# Side-chain replacements in a minibinder against a Halohasta universal stress protein

The target is a universal stress protein from Halohasta.

Target sequence: MGASTAVLVPVAALQGESLSEAVVDLLSSVEVVLLGYHEVPDQTALEQARDQYGERLRRTLSAYASLFEPNAERVATRTVFTHDVQDTIERIAIEEATTAILLPNPAPVIKRVLVPIRGPVNLDQLTTTTAEVVDGTDSEVLLFHAAKSEADRETGEELLSTAADQLETAGVDRDRIETQLRVTRSPLRAITTAAEDSEFVIIGERKPSLADHIFGDVADRLAASTAGPVLVVRKLRSADS

Starting minibinder: SDEEAERRMRRRFAGVDLDDEDALRRAVEELLEESEARGSDMTEADILSFLRDRYLGPHEFIALLTILN

Predicted structure:
Amino acid sequence: MGASTAVLVPVAALQGESLSEAVVDLLSSVEVVLLGYHEVPDQTALEQARDQYGERLRRTLSAYASLFEPNAERVATRTVFTHDVQDTIERIAIEEATTAILLPNPAPVIKRVLVPIRGPVNLDQLTTTTAEVVDGTDSEVLLFHAAKSEADRETGEELLSTAADQLETAGVDRDRIETQLRVTRSPLRAITTAAEDSEFVIIGERKPSLADHIFGDVADRLAASTAGPVLVVRKLRSADS
Amino acid sequence: SDEEAERRMRRRFAGVDLDDEDALRRAVEELLEESEARGSDMTEADILSFLRDRYLGPHEFIALLTILN
Repeated sequence: MGASTAVLVPVAALQGESLSEAVVDLLSSVEVVLLGYHEVPDQTALEQARDQYGERLRRTLSAYASLFEPNAERVATRTVFTHDVQDTIERIAIEEATTAILLPNPAPVIKRVLVPIRGPVNLDQLTTTTAEVVDGTDSEVLLFHAAKSEADRETGEELLSTAADQLETAGVDRDRIETQLRVTRSPLRAITTAAEDSEFVIIGERKPSLADHIFGDVADRLAASTAGPVLVVRKLRSADS
Repeated sequence: SDEEAERRMRRRFAGVDLDDEDALRRAVEELLEESEARGSDMTEADILSFLRDRYLGPHEFIALLTILN
């Protein structure tokens, strides 16, 4: 069989972070690695934390994995105690050969998936992953481009048309695909509005390490949970030289 | 120091219109260039975290990441 999307799902399970049913449904068509992690203060030994909390972390993560039945064969679990969450997520993403990383904020319903497109870098991976993720749902896909001026309109329309064609070729019905171009002096505000009107956002990395900026502070992620889930499609380096 | 780095970031973004992508990008680039010239350890991640913590709601932060990515 051909390669499939593999999504790393880091979960701060001992801090009450959980998986929404809509998120589980969206991930049901892809390979999933659930990473149950717990950040340990530098002055506390990892072995001590593991001895004290390891059984609870494993049980909680196993319960989350069971939400994926009957597709549990596609779900792997990892548990980790760490002093550095960001480094751990990056290391495990490489070890498990994952192609995307999910910020699993709650979403009771996912009707619209926003895919902001800024340029052609990583577009093939972005559209392939998007198609595989929405395959398990009835969600609509909004392909969105904010052009800085009228001079950029044609290029933006070509990007959106290319992305829509790639999604359709990958199996997404055309009637589930909306394209939207906004000419605006404020791309930040336009993308913000589109994200507020969507339940799920898929972002393609155009340079390595975008995921590092999303997962660098677990507590702040929980505190900022008015945004829905975010999937970062990694920009993969060529594996062979 | 962390306090010195935060002060420099606060000063740099004072008066920057966050809705102006070019001004925002220039401010980030100039701050990183100054950090390198000073031998400071400030990274793009530090700057983005500063912006997230001081100026942006979660949807705005997603938009910022999309823009600067």

All structures and binding outcomes here are computed predictions, and none has been measured.

## 1. R52→I and E60→N

In the starting design, the first parent, R52 of the binder's third helix grazes target H213 and D217, while E60 of the fourth packs against target T192. The R52→I, E60→N variant shows greatly reduced predicted binding and is discarded. No reliable complex emerges. Both replacements remove a charge and shorten a side chain, and their effects cannot be separated.

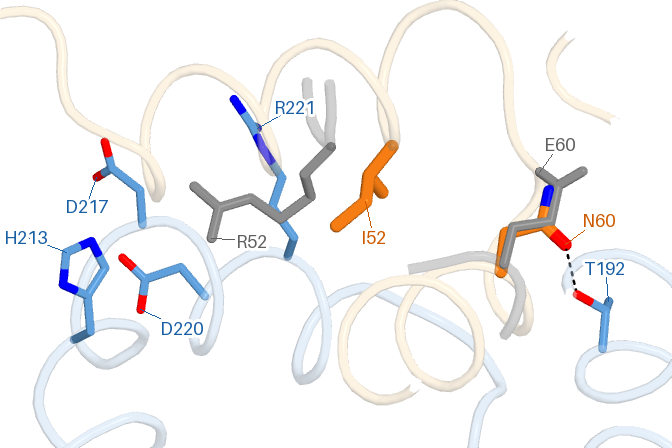
R52→I and E60→N near target T192, H213 and D217, with old side chains gray, new ones orange and target residues blue. Throughout, dashed lines are the polar contacts of just the one model drawn; only those that persist from model to model count as bonds in the text.

## 2. F61→Y and L65→V

On the binder's fourth helix, F61 brushes target H213, and L65 packs against target L210, H213 and I214. This variant is predicted to gain affinity and becomes the parent. Y61 hydrogen-bonds to the backbone of H213, while the smaller V65 keeps H213 and I214 but releases L210. The added tyrosine hydroxyl plausibly outweighs the lost packing, although neither replacement is tested alone.

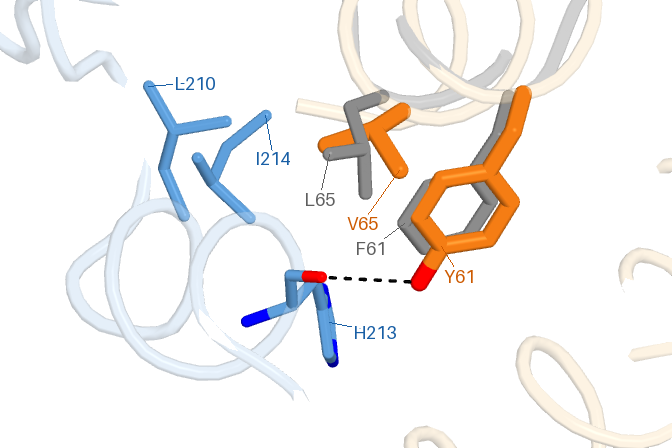
F61→Y and L65→V with target L210, H213 and I214.

## 3. A45→Q, L64→I and N69→Y

Binder A45 and L64 lightly touch target H213 and L188, respectively. The terminal N69 hydrogen-bonds to the target backbone at G204, R206 and K207. There is reason to expect that these replacements make binding much weaker, and the parent stands. The variant has no dependable pose. A bulky tyrosine may be unable to reproduce the bonds of asparagine's compact amide, though the other replacements could contribute.

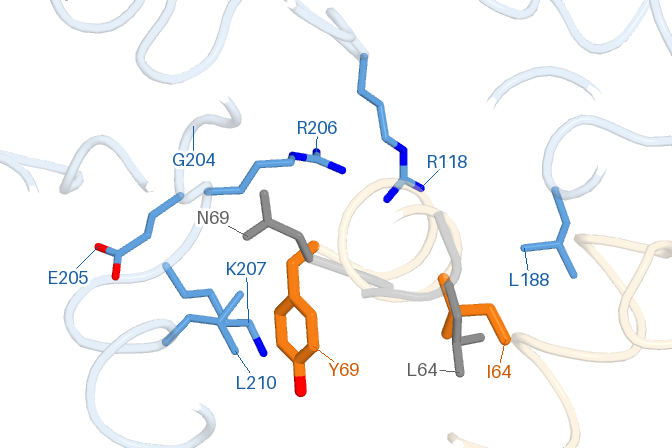
N69→Y and L64→I with target L188 and the G204–K207 stretch.

## 4. S40→D, H59→L and L68→M

Binder S40 lies in a loop without steady target contact, H59 packs against target A195, E196 and A227, and L68 bonds through the backbone to target K207. These replacements, when placed in the parent, leave predicted binding about where it was, and none is adopted. D40 stays clear of the target and M68 only skims K207. L59 retains histidine's partners, suggesting that this contact does not require an imidazole ring.

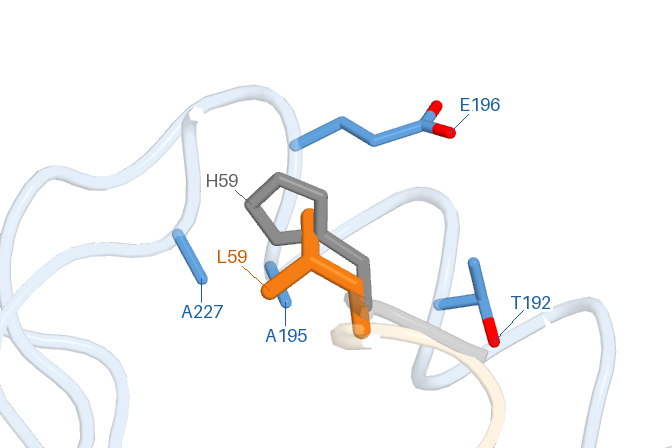
H59→L with target A195, E196 and A227.

## 5. H59→A and V65→L

The parent's H59 rests on target A195, E196 and A227, and its V65 on target H213 and I214. Under H59→A and V65→L, computed affinity falls sharply, so the parent is kept. L65 regains target L210, but A59 reaches only E196. Lost packing at position 59 may matter in this background, although the pairing leaves the cause uncertain.

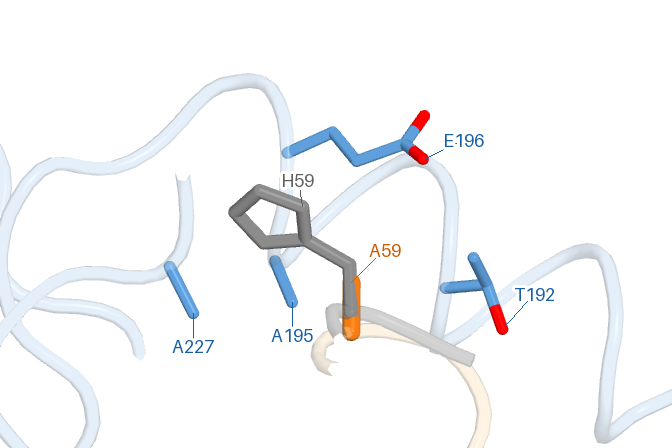
H59→A with target A195, E196 and A227.

## 6. L18→I and L68→Q

L18, in a binder loop, grazes target L188, and binder L68 has a backbone hydrogen bond with target K207. The L18→I, L68→Q variant shows far poorer predicted binding and is set aside. Its placement on the target is uncertain. Such sparse original contacts do not explain the loss, though the leucines may help hold the binder's own fold together.

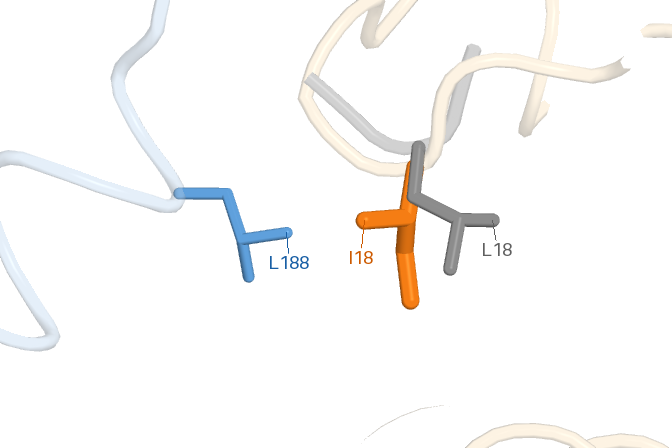
L18→I beside target L188, with the variant laid onto the parent's pose.

## 7. L18→F, I67→V and L68→Q

Binder L18 and L68 meet target L188 and K207 as before, while I67 packs against target R118, P187, L188 and I191. This variant is expected to lose much of its affinity and is not retained. Again no credible pose forms. Valine may underfill the largely nonpolar site of I67, but the recurrence of L68→Q also casts suspicion on a polar side chain at position 68.

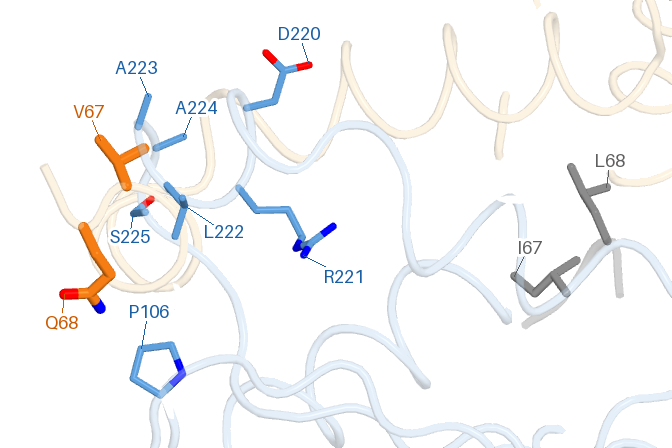
I67→V and L68→Q, laid onto the parent's pose, with target P106 and D220–S225.

## 8. H59→A and L64→F

Binder H59 covers target A195, E196 and A227, whereas L64 makes only glancing contact with target L188. There is reason to expect far weaker binding from this pair, and the parent remains. The complex cannot be modelled with confidence. This parent has now fared badly with A59 in different combinations, though the bulk of F64 could also be involved.

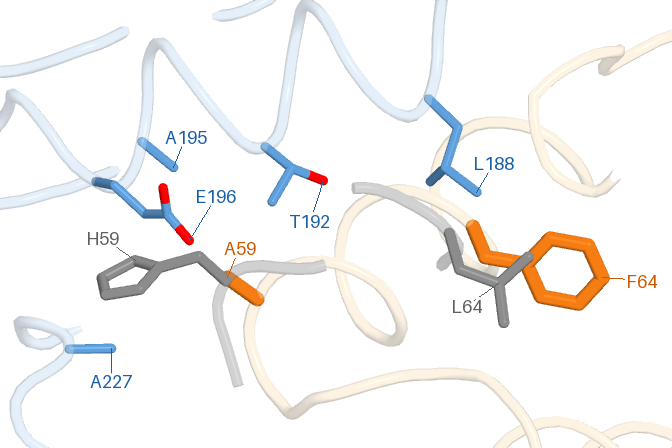
H59→A and L64→F with target L188, A195, E196 and A227.

## 9. A45→S, V65→L and L68→M

Binder A45 brushes target H213, V65 packs on target H213 and I214, and L68 has its backbone bond to target K207. These replacements, when placed in the parent, shift predicted binding favorably, and all are carried forward. Each new residue keeps its predecessor's contacts. Elsewhere, binder E60 gains a salt bridge with target R189, and binder I62 and A63 pack against target V201 and L188, respectively. The fourth helix may therefore sit more snugly, though no single replacement can be credited. Leucine at position 65 is evidently acceptable.

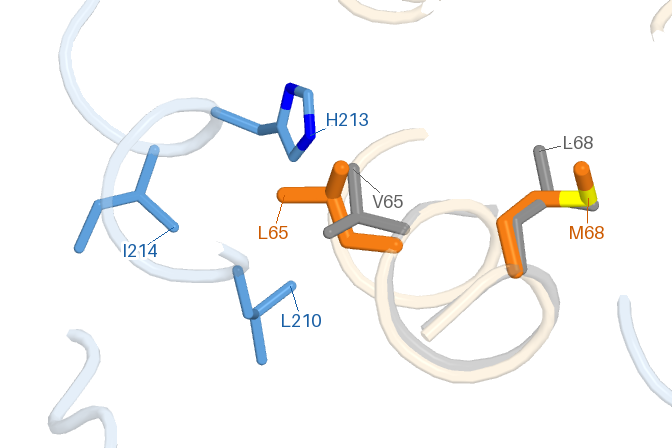
V65→L and L68→M with target L210, H213 and I214.

## 10. L48→F, H59→A and L64→F

L48, on the binder's third helix, packs against target H213. Binder H59 lies on target A195, E196 and A227, and L64 skims target L188. Under these replacements, modelled affinity holds roughly steady, and the parent is unchanged. F48 keeps H213, which now also hydrogen-bonds to binder E44, and F64 still skims L188. A59 retains only E196, and the contacts newly gained in variant 9 disappear. Gains around H213 may offset these losses, since A59 and F64 are tolerated here, unlike in variant 8.

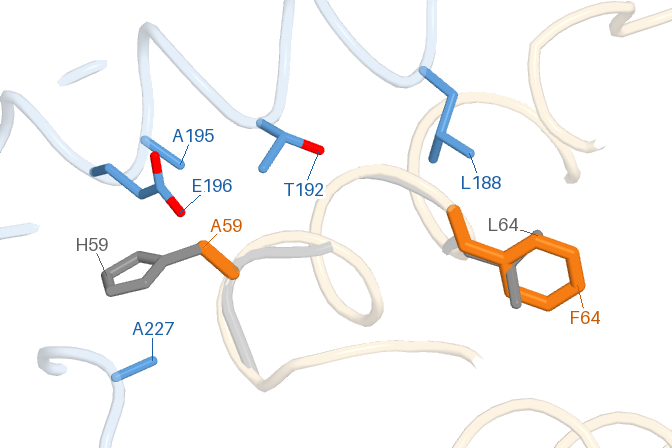
H59→A and L64→F with target L188, T192, A195, E196 and A227.

## 11. S45→A and E60→D

Binder S45 lightly touches target H213, while E60 pairs with target R189 and packs on target T192. The S45→A, E60→D variant shows much reduced predicted binding and is dropped. A45 still brushes H213. D60 hydrogen-bonds to T192 but loses both the packing and the salt bridge. Aspartate's shorter reach and lower helix propensity may be responsible. The salt bridge alone is an unlikely explanation, as variant 10 loses it without a net penalty.

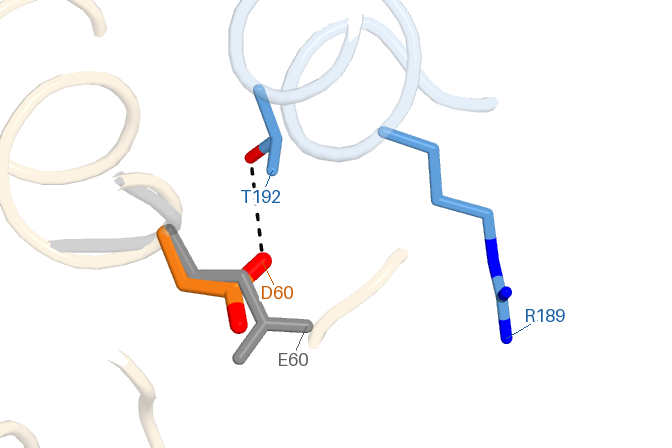
E60→D with target R189 and T192.

## 12. L18→K, A63→R and I67→M

Binder L18 grazes target L188. Binder A63 sits against target L188, I191 and T192, and I67 against P187, L188 and I191 of the same target helix. This variant is predicted to lose affinity heavily and is not adopted. It finds no well-defined pose. A long, charged arginine probably cannot fit where alanine lies so close to the target, although the other replacements also alter residues facing L188.

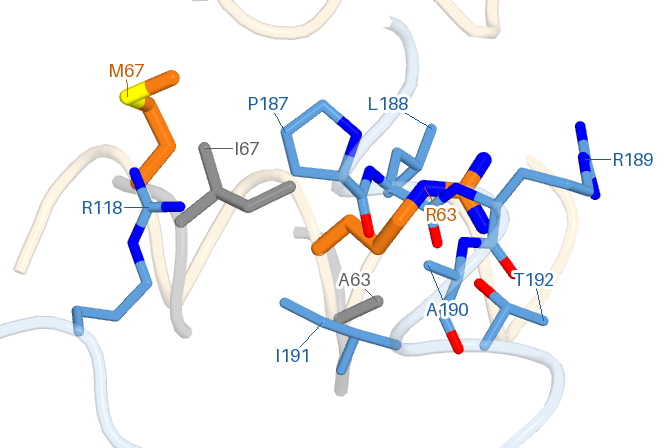
A63→R and I67→M, laid onto the parent's pose, with target R118 and P187–T192.

## 13. L48→F, H59→G and N69→S

Binder L48 packs on target H213, and H59 on target A195, E196 and A227. Binder N69 bonds to the target backbone at G204 and R206 and packs against E205, R206 and L210. There is reason to expect that these replacements weaken binding greatly, so the parent stays. F48 again accompanies a bond from binder E44 to H213, but G59 has only faint contacts and S69 keeps only L210. Serine seems too short to bond to the target loop, and glycine may loosen the binder's helix.

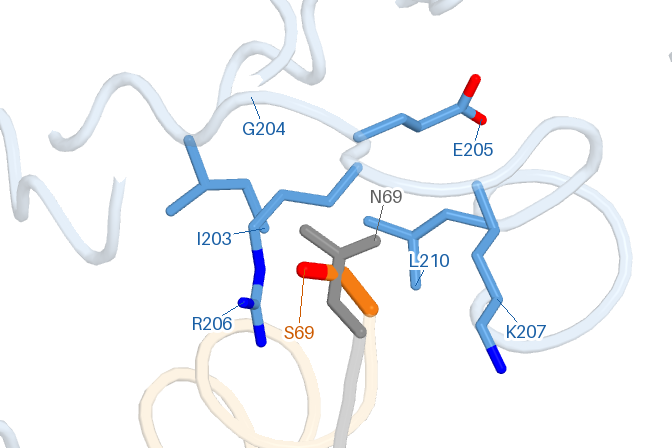
N69→S with target G204–K207 and L210.

## 14. E60→R, Y61→H and I67→H

Binder E60 engages target R189 and T192, Y61 bonds to the backbone of target H213, and I67 packs on target P187, L188 and I191. These replacements, when placed in the parent, shift computed binding very unfavorably and are discarded. No trustworthy complex results. Any could contribute: R60 would bring positive charge toward R189, H61 lacks tyrosine's reach, and H67 puts a polar ring on a nonpolar surface.

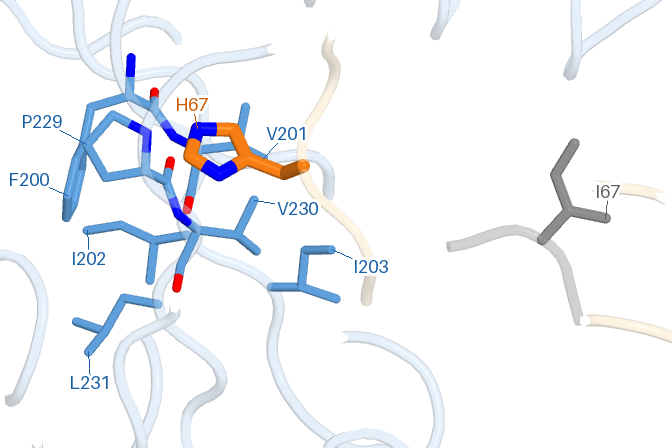
I67→H, laid onto the parent's pose, with target F200–I203 and P229–L231.

## 15. T66→M, I67→K and N69→L

Binder T66 packs against target P116, R118 and I191, beside I67 on target P187, L188 and I191. Binder N69 holds the target backbone at G204 and R206. Under these replacements, predicted affinity drops steeply, and the parent is retained. The binding mode is unresolved. Possible causes include crowding by methionine, lysine's charge on a hydrophobic patch, and leucine's inability to form side-chain hydrogen bonds.

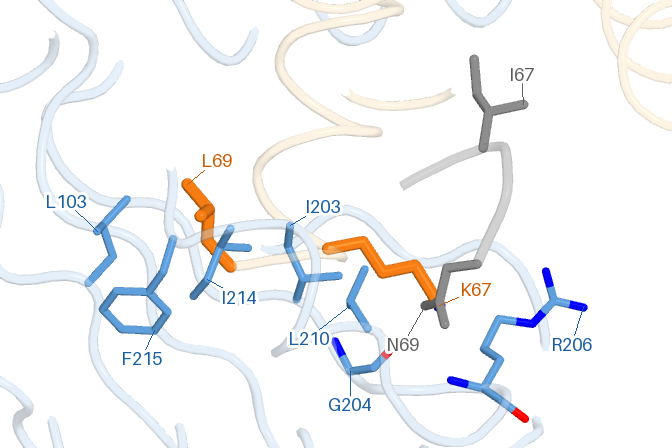
I67→K and N69→L, laid onto the parent's pose, with target I203, G204, R206, L210 and I214.

## 16. S45→T, L48→M and L64→V

Binder S45 brushes target H213, L48 packs against it, and L64 grazes target L188. The S45→T, L48→M, L64→V variant shows reduced predicted binding and is not kept. T45 gains packing and a hydrogen bond with H213, and V64 still grazes L188, but M48 loses steady contact. Binder D19 also loses a hydrogen bond to target S186, and binder E60 its salt bridge. The gain at position 45 apparently cannot compensate.

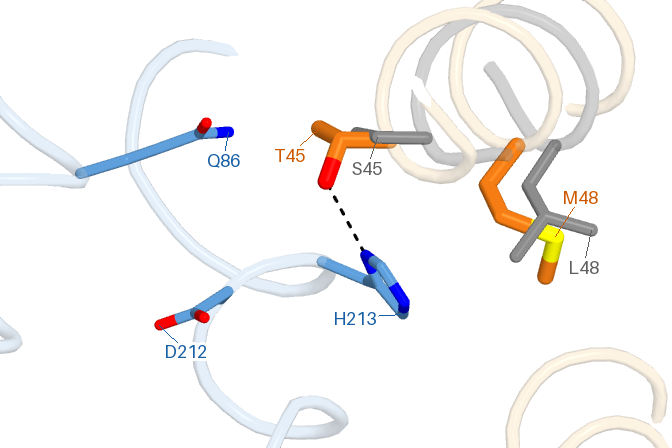
S45→T and L48→M with target Q86, D212 and H213.

## 17. L48→F, H59→A and T66→V

Binder L48 lies against target H213, H59 against target A195, E196 and A227, and T66 against target P116, R118 and I191. This variant is expected to gain affinity, and all its replacements are kept. F48 packs on H213, binder E44 again bonds to that histidine, and A59 touches only E196. V66 keeps threonine's partners and adds target I203, while binder I67 releases I191 and gains a backbone bond to R118. Exchanging a hydroxyl for a methyl plausibly suits this largely hydrophobic site. Variant 10 shares F48 and A59 without improving, which points toward V66, but its additional L64→F prevents a clean attribution.

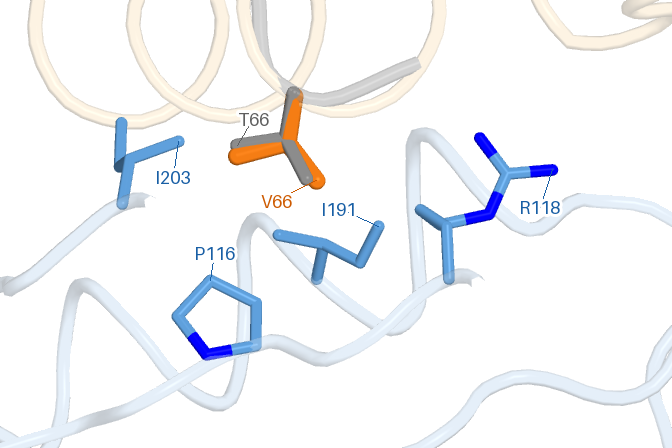
T66→V with target P116, R118, I191 and I203.

## What the predictions favor

Variant 17 is the best design overall, with a confidently modelled interface and far better predicted binding than the start. It carries A45→S, L48→F, H59→A, F61→Y, T66→V and L68→M, with position 65 restored to leucine.

Final minibinder: SDEEAERRMRRRFAGVDLDDEDALRRAVEELLEESEARGSDMTESDIFSFLRDRYLGPAEYIALLVIMN

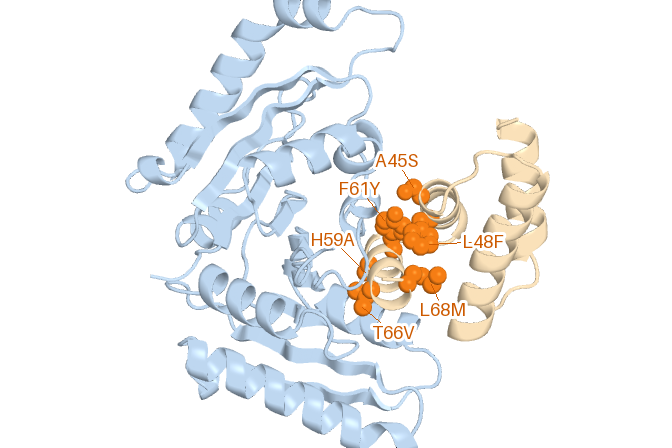
The final complex, with the target pale blue, the binder pale orange and side chains differing from the start as orange spheres.

The predictions favor a fourth binder helix with a closely fitted nonpolar face: I62 on target V201 and V230, a small A63 against L188, I191 and T192, L65 on H213 and I214, V66 among P116, I191 and I203, and I67 on P187 and L188. Position 65 also accepts valine, position 68 accepts leucine or methionine, and alanine at 59 is tolerated only in variants that also carry F48.

Polar contacts border this face. Target H213 is met by aromatic residues at binder positions 48 and 61, with hydrogen bonds from binder E44, S45 and Y61. Asparagine is favored at binder position 69, against the target's G204–K207 backbone, and glutamate at 60, beside target T192. Binder D19, E21 and D22, which are never varied, pair with target R189, R118 and K148.

The predictions discourage replacing binder E60, I67 or N69, placing a large charged residue at 63, or introducing glycine at 59 or glutamine at 68. Because every variant combines replacements, these cautions remain inferences about the individual positions.